# Side-chain replacements in a nanobody against a DUF6968 domain-containing protein

The target is a DUF6968 domain-containing protein.

Target sequence: MGESLQLGSIIATRKLTFTHADASVEAVTLMIGVPVSDGADDWICPYLVKAESFQKFFRMTGVDSMQALIHTVSVLQDELSALARKHVGTFQYLDGEDLMLANPLRRSD

Starting nanobody, numbered sequentially along the chain like the target: QVQLVESGGGLVQAGGSLRLSCAASGRTNNIYAMGWFRQAQGKEREFVATIDFILGETYYTNSVKGRFTISRDDATNTVYLQMNSLKPEDTAIYYCAAAENFDDIRKNKADNVLYWGQGTQVTVSS

Here is the predicted structure of the unmutated complex.
Amino acid sequence: MGESLQLGSIIATRKLTFTHADASVEAVTLMIGVPVSDGADDWICPYLVKAESFQKFFRMTGVDSMQALIHTVSVLQDELSALARKHVGTFQYLDGEDLMLANPLRRSD
Amino acid sequence: QVQLVESGGGLVQAGGSLRLSCAASGRTNNIYAMGWFRQAQGKEREFVATIDFILGETYYTNSVKGRFTISRDDATNTVYLQMNSLKPEDTAIYYCAAAENFDDIRKNKADNVLYWGQGTQVTVSS
Repeated sequence: MGESLQLGSIIATRKLTFTHADASVEAVTLMIGVPVSDGADDWICPYLVKAESFQKFFRMTGVDSMQALIHTVSVLQDELSALARKHVGTFQYLDGEDLMLANPLRRSD
Repeated sequence: QVQLVESGGGLVQAGGSLRLSCAASGRTNNIYAMGWFRQAQGKEREFVATIDFILGETYYTNSVKGRFTISRDDATNTVYLQMNSLKPEDTAIYYCAAAENFDDIRKNKADNVLYWGQGTQVTVSS
């Protein structure tokens, strides 16, 4: 399907902060959208990392809505690590650098 | 960035076996699936097998089910394709692929593949 990706209804959120190399801090919102069918027996689960200075909007796929959701939740820590490297800074959750996200890929930064 | 290096191809008689390897090197963030395509002379590149890294789920094109097995060594960035009961119809160049979603490989969405290997020839004689 060649139509543009939409976030849809939000099913989960998390508030983070991002500290830049120059010590400035900005708010970040992590959002997971409801899994939807993409036709052709495909499911997608969209997610958005939104800050004032950057964002990442993408989706993971699955053969059903459960698999698409599991895939999305499972990659979030890896995606945030990549964004921290790209934008040269660190994320925080509840004043700590442990983001308390599932990491079944077992990747460290 | 990421290099994919295939090995293990060659010439084999029908009914025989080969094991292909694909080693990934470099920074592999945002790669969550790897797999194999093949291209026979005069034909379009087609999906063969893929493994997703999140749950370890495997998918195969129908013509290879029960004969080919894809696997991943979690300790290395290496994916394998064990090819048993080879047929002349399996003759092709086999390409390793890496992608963000297994469906970029499984659904033959070659333009969405992030990295390709150089290919390794498999020739099955009758």

Every structure here is modelled, and every statement about binding is a prediction drawn from those models, not a measurement.

## 1. L55T and Y59F

Replacements L55T and Y59F, both in CDR2, give a far lower predicted affinity than the starting design, which remains the current lead. In that design L55 rests against target I70 and H71, while Y59 touches target V63 and hydrogen-bonds to Q67. The variant cannot be placed reliably, and either the smaller, more polar threonine or the missing tyrosine hydroxyl could be responsible.

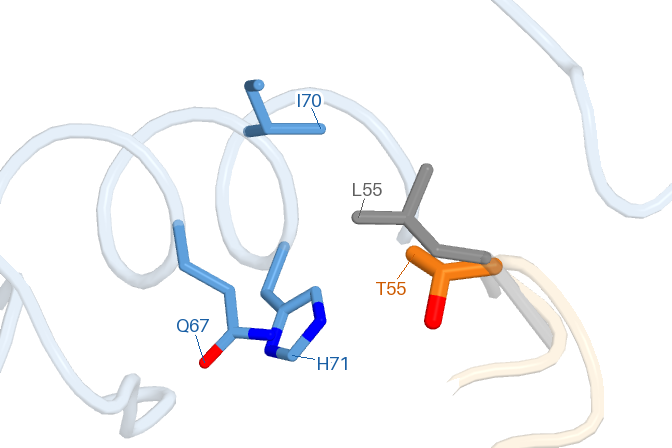
L55T, overlaid on the earlier pose, with the old side chain in gray, the new one in orange and target Q67, I70 and H71 in blue. Each close-up shows one of several predicted models, with close polar atoms joined by dashes; the description keeps to bonds found in a majority of the models.

## 2. E100S and D103N

The CDR3 pair E100S and D103N is predicted to improve binding, and the variant becomes the current lead. Both original acids sit near like charges, E100 by target E79 and D103 by target D42. S100 keeps the contact with target F58. N103 still lies against target T61 but now hydrogen-bonds to D42 instead. Elsewhere, binder N29 loses its hydrogen bond to target D78. Relief of charge repulsion probably explains the gain, although the share of each replacement is unknown.

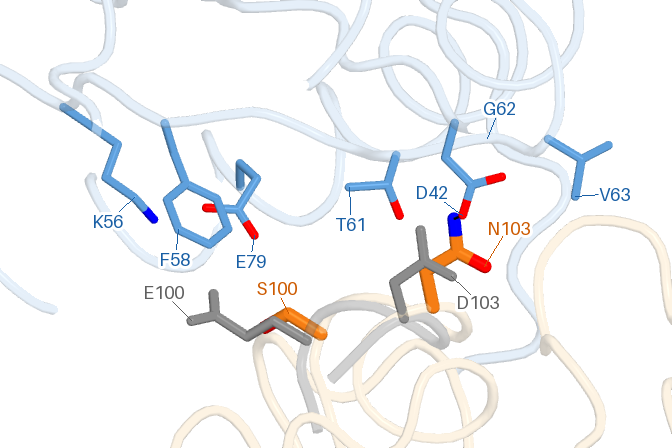
E100S and D103N with target D42, F58, T61 and E79.

## 3. Y32T and I54M

With Y32T in CDR1 and I54M in CDR2, the design comes out far behind the current lead in the prediction. Binder Y32 lies against target M60, V75, D78 and L105 and hydrogen-bonds to D78 and E79, while binder I54 meets target H71 and V75. No dependable pose emerges. Threonine is probably too short to stand in for tyrosine, and the flexible methionine may add to the loss.

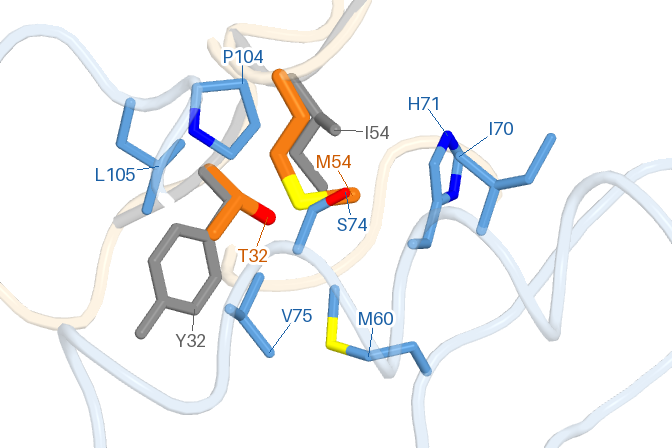
Y32T and I54M overlaid on the earlier pose, with target M60, H71, V75 and L105.

## 4. I54K and L55P

Together, I54K and L55P are predicted to impair binding severely. The two original CDR2 side chains cover target helix residues I70, H71 and V75, whereas the variant's placement is uncertain. Lysine would bring a charge onto a largely nonpolar patch, and proline could distort the loop.

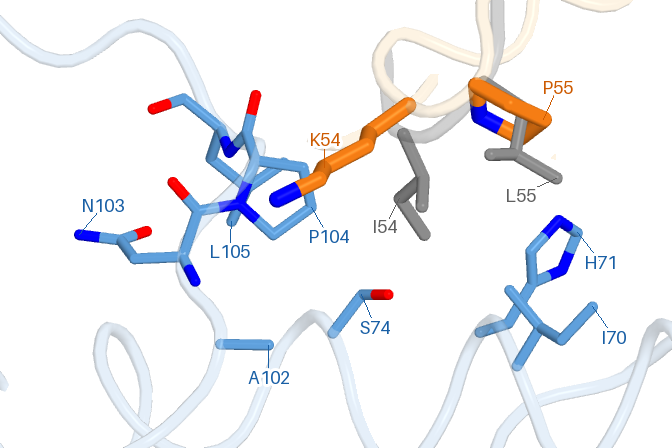
I54K and L55P overlaid on the earlier pose, with target I70, H71, S74 and L105.

## 5. D104N

Predicted affinity is much lower after the single CDR3 replacement D104N. Binder D104 only grazes target R59 in the current lead, yet the variant has no trustworthy pose. So slight a contact does not explain the loss, though the charge may attract R59 from a distance or help shape the loop.

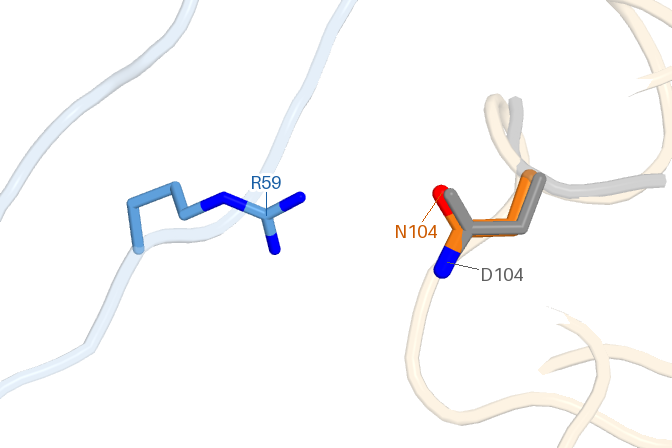
D104N overlaid on the earlier pose, with target R59.

## 6. F102M and K109R

Combining F102M and K109R in CDR3 puts the design far behind in the prediction. Binder F102 fits against target G62, V63, Q67 and H71, while K109 makes no lasting contact. The model cannot settle on a placement for the variant. Loss of the flat aromatic ring is the likelier cause, but this step does not separate the two replacements.

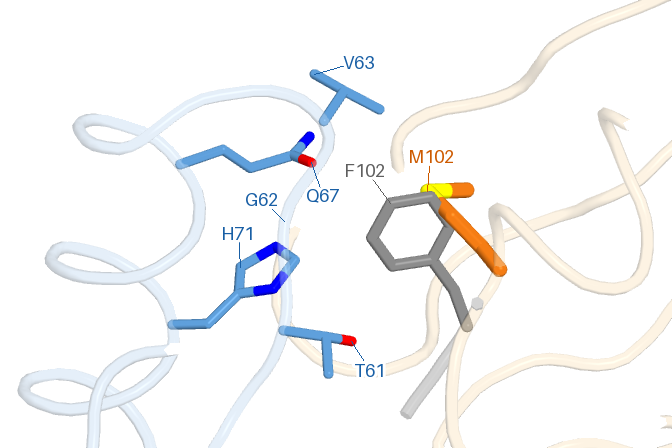
F102M with target G62, V63, Q67 and H71.

## 7. R106Q

R106Q, also in CDR3, is predicted to impair binding greatly. The arginine forms a salt bridge with target D42, whereas glutamine finds no stable partner. The pose shifts, separating binder R27 from target R85 and binder F102 from target G62. This suggests that the charge pair helps orient the whole nanobody.

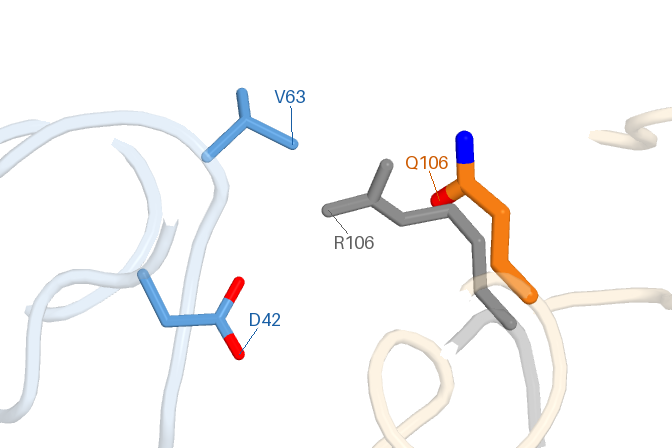
R106Q with target D42 and V63.

## 8. Y32K and E57N

For Y32K with the CDR2 replacement E57N, predicted affinity is far lower. K32 forms a salt bridge with target D78 and still touches V75, but gives up target M60, E79 and L105. N57 only brushes target Q67, to which E57 hydrogen-bonds. Binder D52 gains a hydrogen bond to target H71, while binder N29 and S100 lose their contacts with target A82 and F58, respectively. The new polar contacts apparently cannot repay these combined losses.

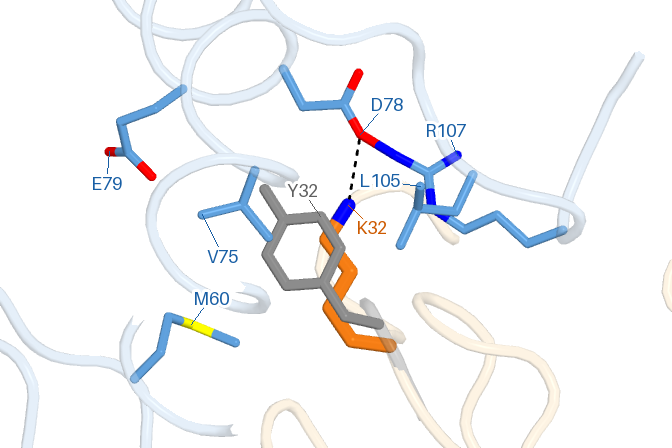
Y32K with target M60, V75, D78, E79 and L105.

## 9. N30Y

The CDR1 replacement N30Y leaves predicted affinity essentially unchanged and is not carried forward. N30 sits just within reach of target K56, D78 and E79, and the larger tyrosine settles against target E79 and A82. The position seems to have room for a ring without profiting from it.

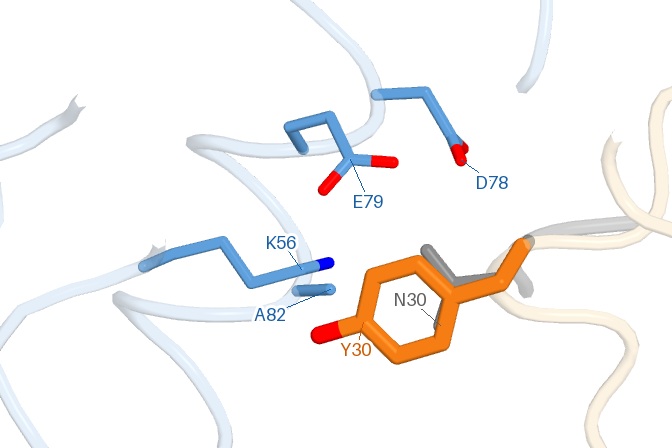
N30Y with target K56, D78, E79 and A82.

## 10. Y32F and N103D

The variant carrying Y32F and N103D falls far behind in the prediction, and its pose is unresolved. Phenylalanine lacks the hydroxyl that Y32 can offer to target D78 and E79. N103D puts an acid back beside target D42 in place of a hydrogen-bond donor. Either change could be unfavorable against these acidic residues.

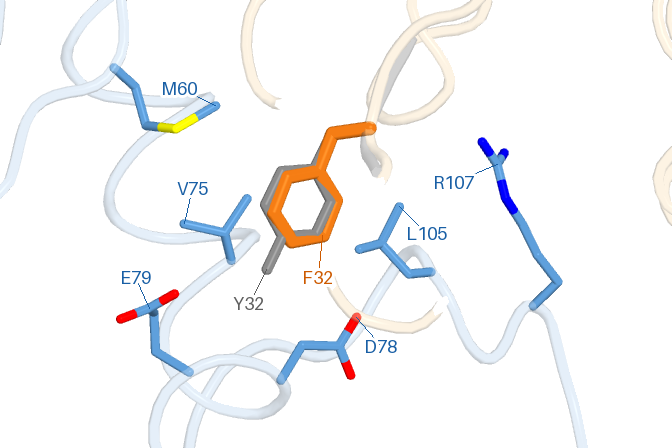
Y32F with target M60, V75, D78 and E79.

## 11. Y32L and F53L

Pairing Y32L with F53L in CDR2 sharply lowers predicted affinity. Binder F53 has only a glancing contact with target L105, in contrast to the extensive contacts of Y32. The variant yields no reliable complex. Leucine keeps position 32 hydrophobic but supplies neither ring nor hydroxyl, a plausible cause that does not rule out an effect of F53L.

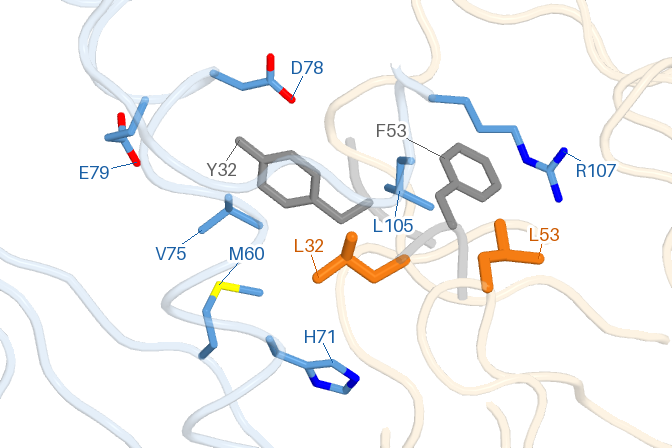
Y32L and F53L with target M60, H71, V75, D78 and L105.

## 12. F102L and R106I

F102L and R106I are jointly predicted to impair binding by a wide margin. They remove both the ring lying against target G62, V63, Q67 and H71 and the salt bridge to target D42, and the variant's position is left in doubt. The result agrees with steps 6 and 7, but losing R106 might account for it alone.

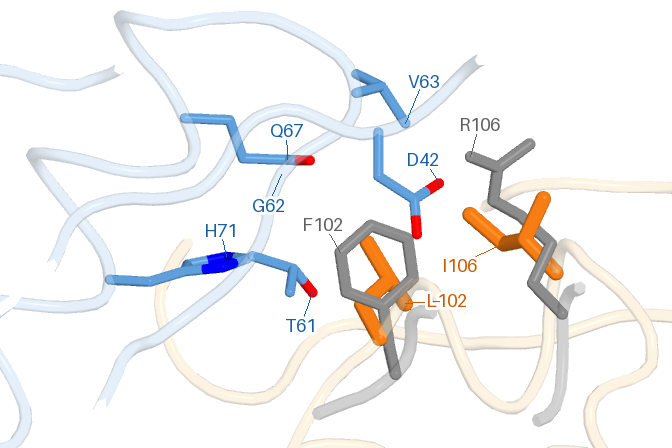
F102L and R106I with target D42, G62, V63, Q67 and H71.

## 13. Y32F and F53H

With Y32F and F53H, predicted affinity is far below that of the current lead. F32 still lies against target M60, V75 and D78, but loses target L105 and the hydrogen bonds to D78 and E79. H53, like F53, only skims target L105. The contact changes point to the tyrosine hydroxyl, although histidine may also contribute.

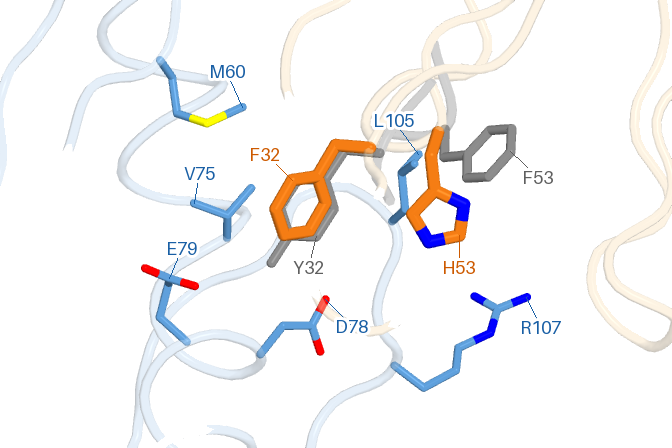
Y32F and F53H with target M60, V75, D78, E79 and L105.

## 14. Y59F

On its own, Y59F comes out behind in the prediction. Y59 touches target V63 and hydrogen-bonds to Q67, but F59 holds neither contact, and binder F102 also parts from target G62. The hydroxyl may help keep the ring seated. The loss is milder than in step 1, hinting that L55T has its own cost, though the parent designs differ.

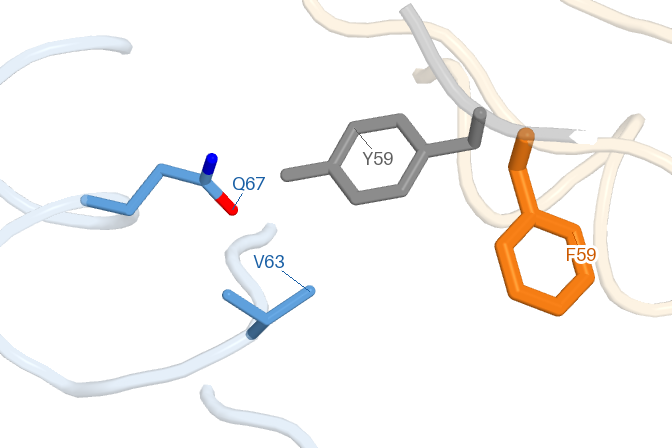
Y59F with target V63 and Q67.

## 15. Y32T

Y32T alone is predicted to impair binding severely. Threonine reaches only target M60, leaving V75, D78, E79 and L105. Binder D52, I54 and L55 pick up contacts with target H71, S74 and Q67, respectively, while binder N29, I54 and S100 lose target A82, V75 and F58. This step isolates position 32, and it fits a need for both bulk and hydrogen bonding, as do the lysine, leucine and phenylalanine variants.

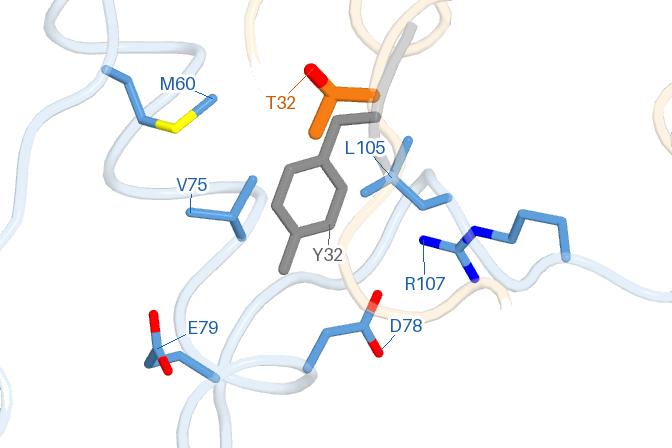
Y32T with target M60, V75, D78, E79 and L105.

## 16. N29D

Predicted affinity is higher with the CDR1 replacement N29D, and this variant becomes the current lead. D29 keeps the contact with target A82 and turns a hydrogen bond with target R85 into a salt bridge. Binder D104 also gains a salt bridge to target R59, and binder I54 reaches target L105. Binder Y32 packs more closely with target E79 but loses its hydrogen bond to D78. The likely benefit is a complementary charge added with almost no change in shape.

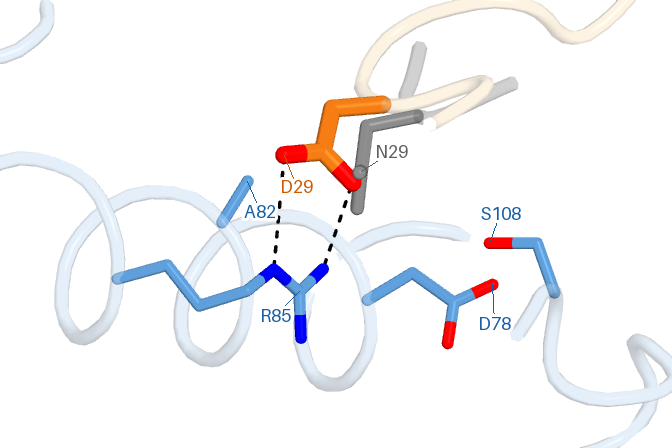
N29D with target D78, A82 and R85.

## The final design and what the target favors

The best design carries N29D, E100S and D103N. It comes out far ahead of the start in the prediction, and its interface is modelled with confidence.

Final sequence: QVQLVESGGGLVQAGGSLRLSCAASGRTDNIYAMGWFRQAQGKEREFVATIDFILGETYYTNSVKGRFTISRDDATNTVYLQMNSLKPEDTAIYYCAAASNFNDIRKNKADNVLYWGQGTQVTVSS

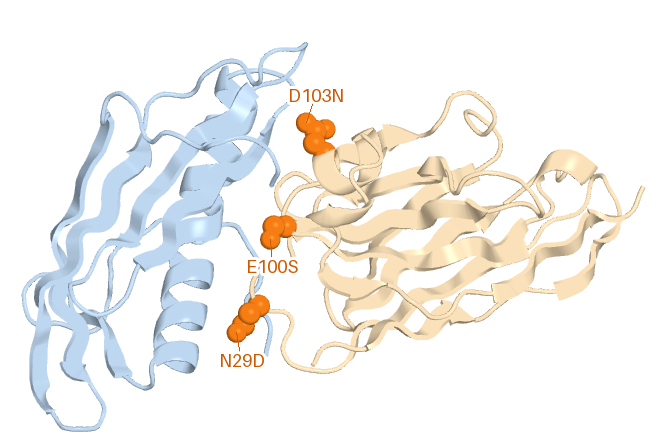
The final complex, with the target in pale blue, the binder in pale orange and the side chains that differ from the start as orange spheres.

The predictions favor a tyrosine at binder position 32, where it can pack against target M60, V75 and L105 and hydrogen-bond to E79, and another at 59 beside target V63. They also support hydrophobic I54 and L55 and aromatic F102 around target H71, although that evidence comes only from paired replacements. Binder N101 hydrogen-bonds to the target's strand backbone at R59 and T61 but is untested.

They also favor matching charge locally: acids at binder 29 and 104 facing target R85 and R59, arginine at 106 facing target D42, and neutral polar residues at 100 and 103 near target E79 and D42. The changes to avoid, by these predictions, are shrinking the interface tyrosines or removing their hydroxyls, neutralizing binder D104 or R106, and placing acids next to the target's own.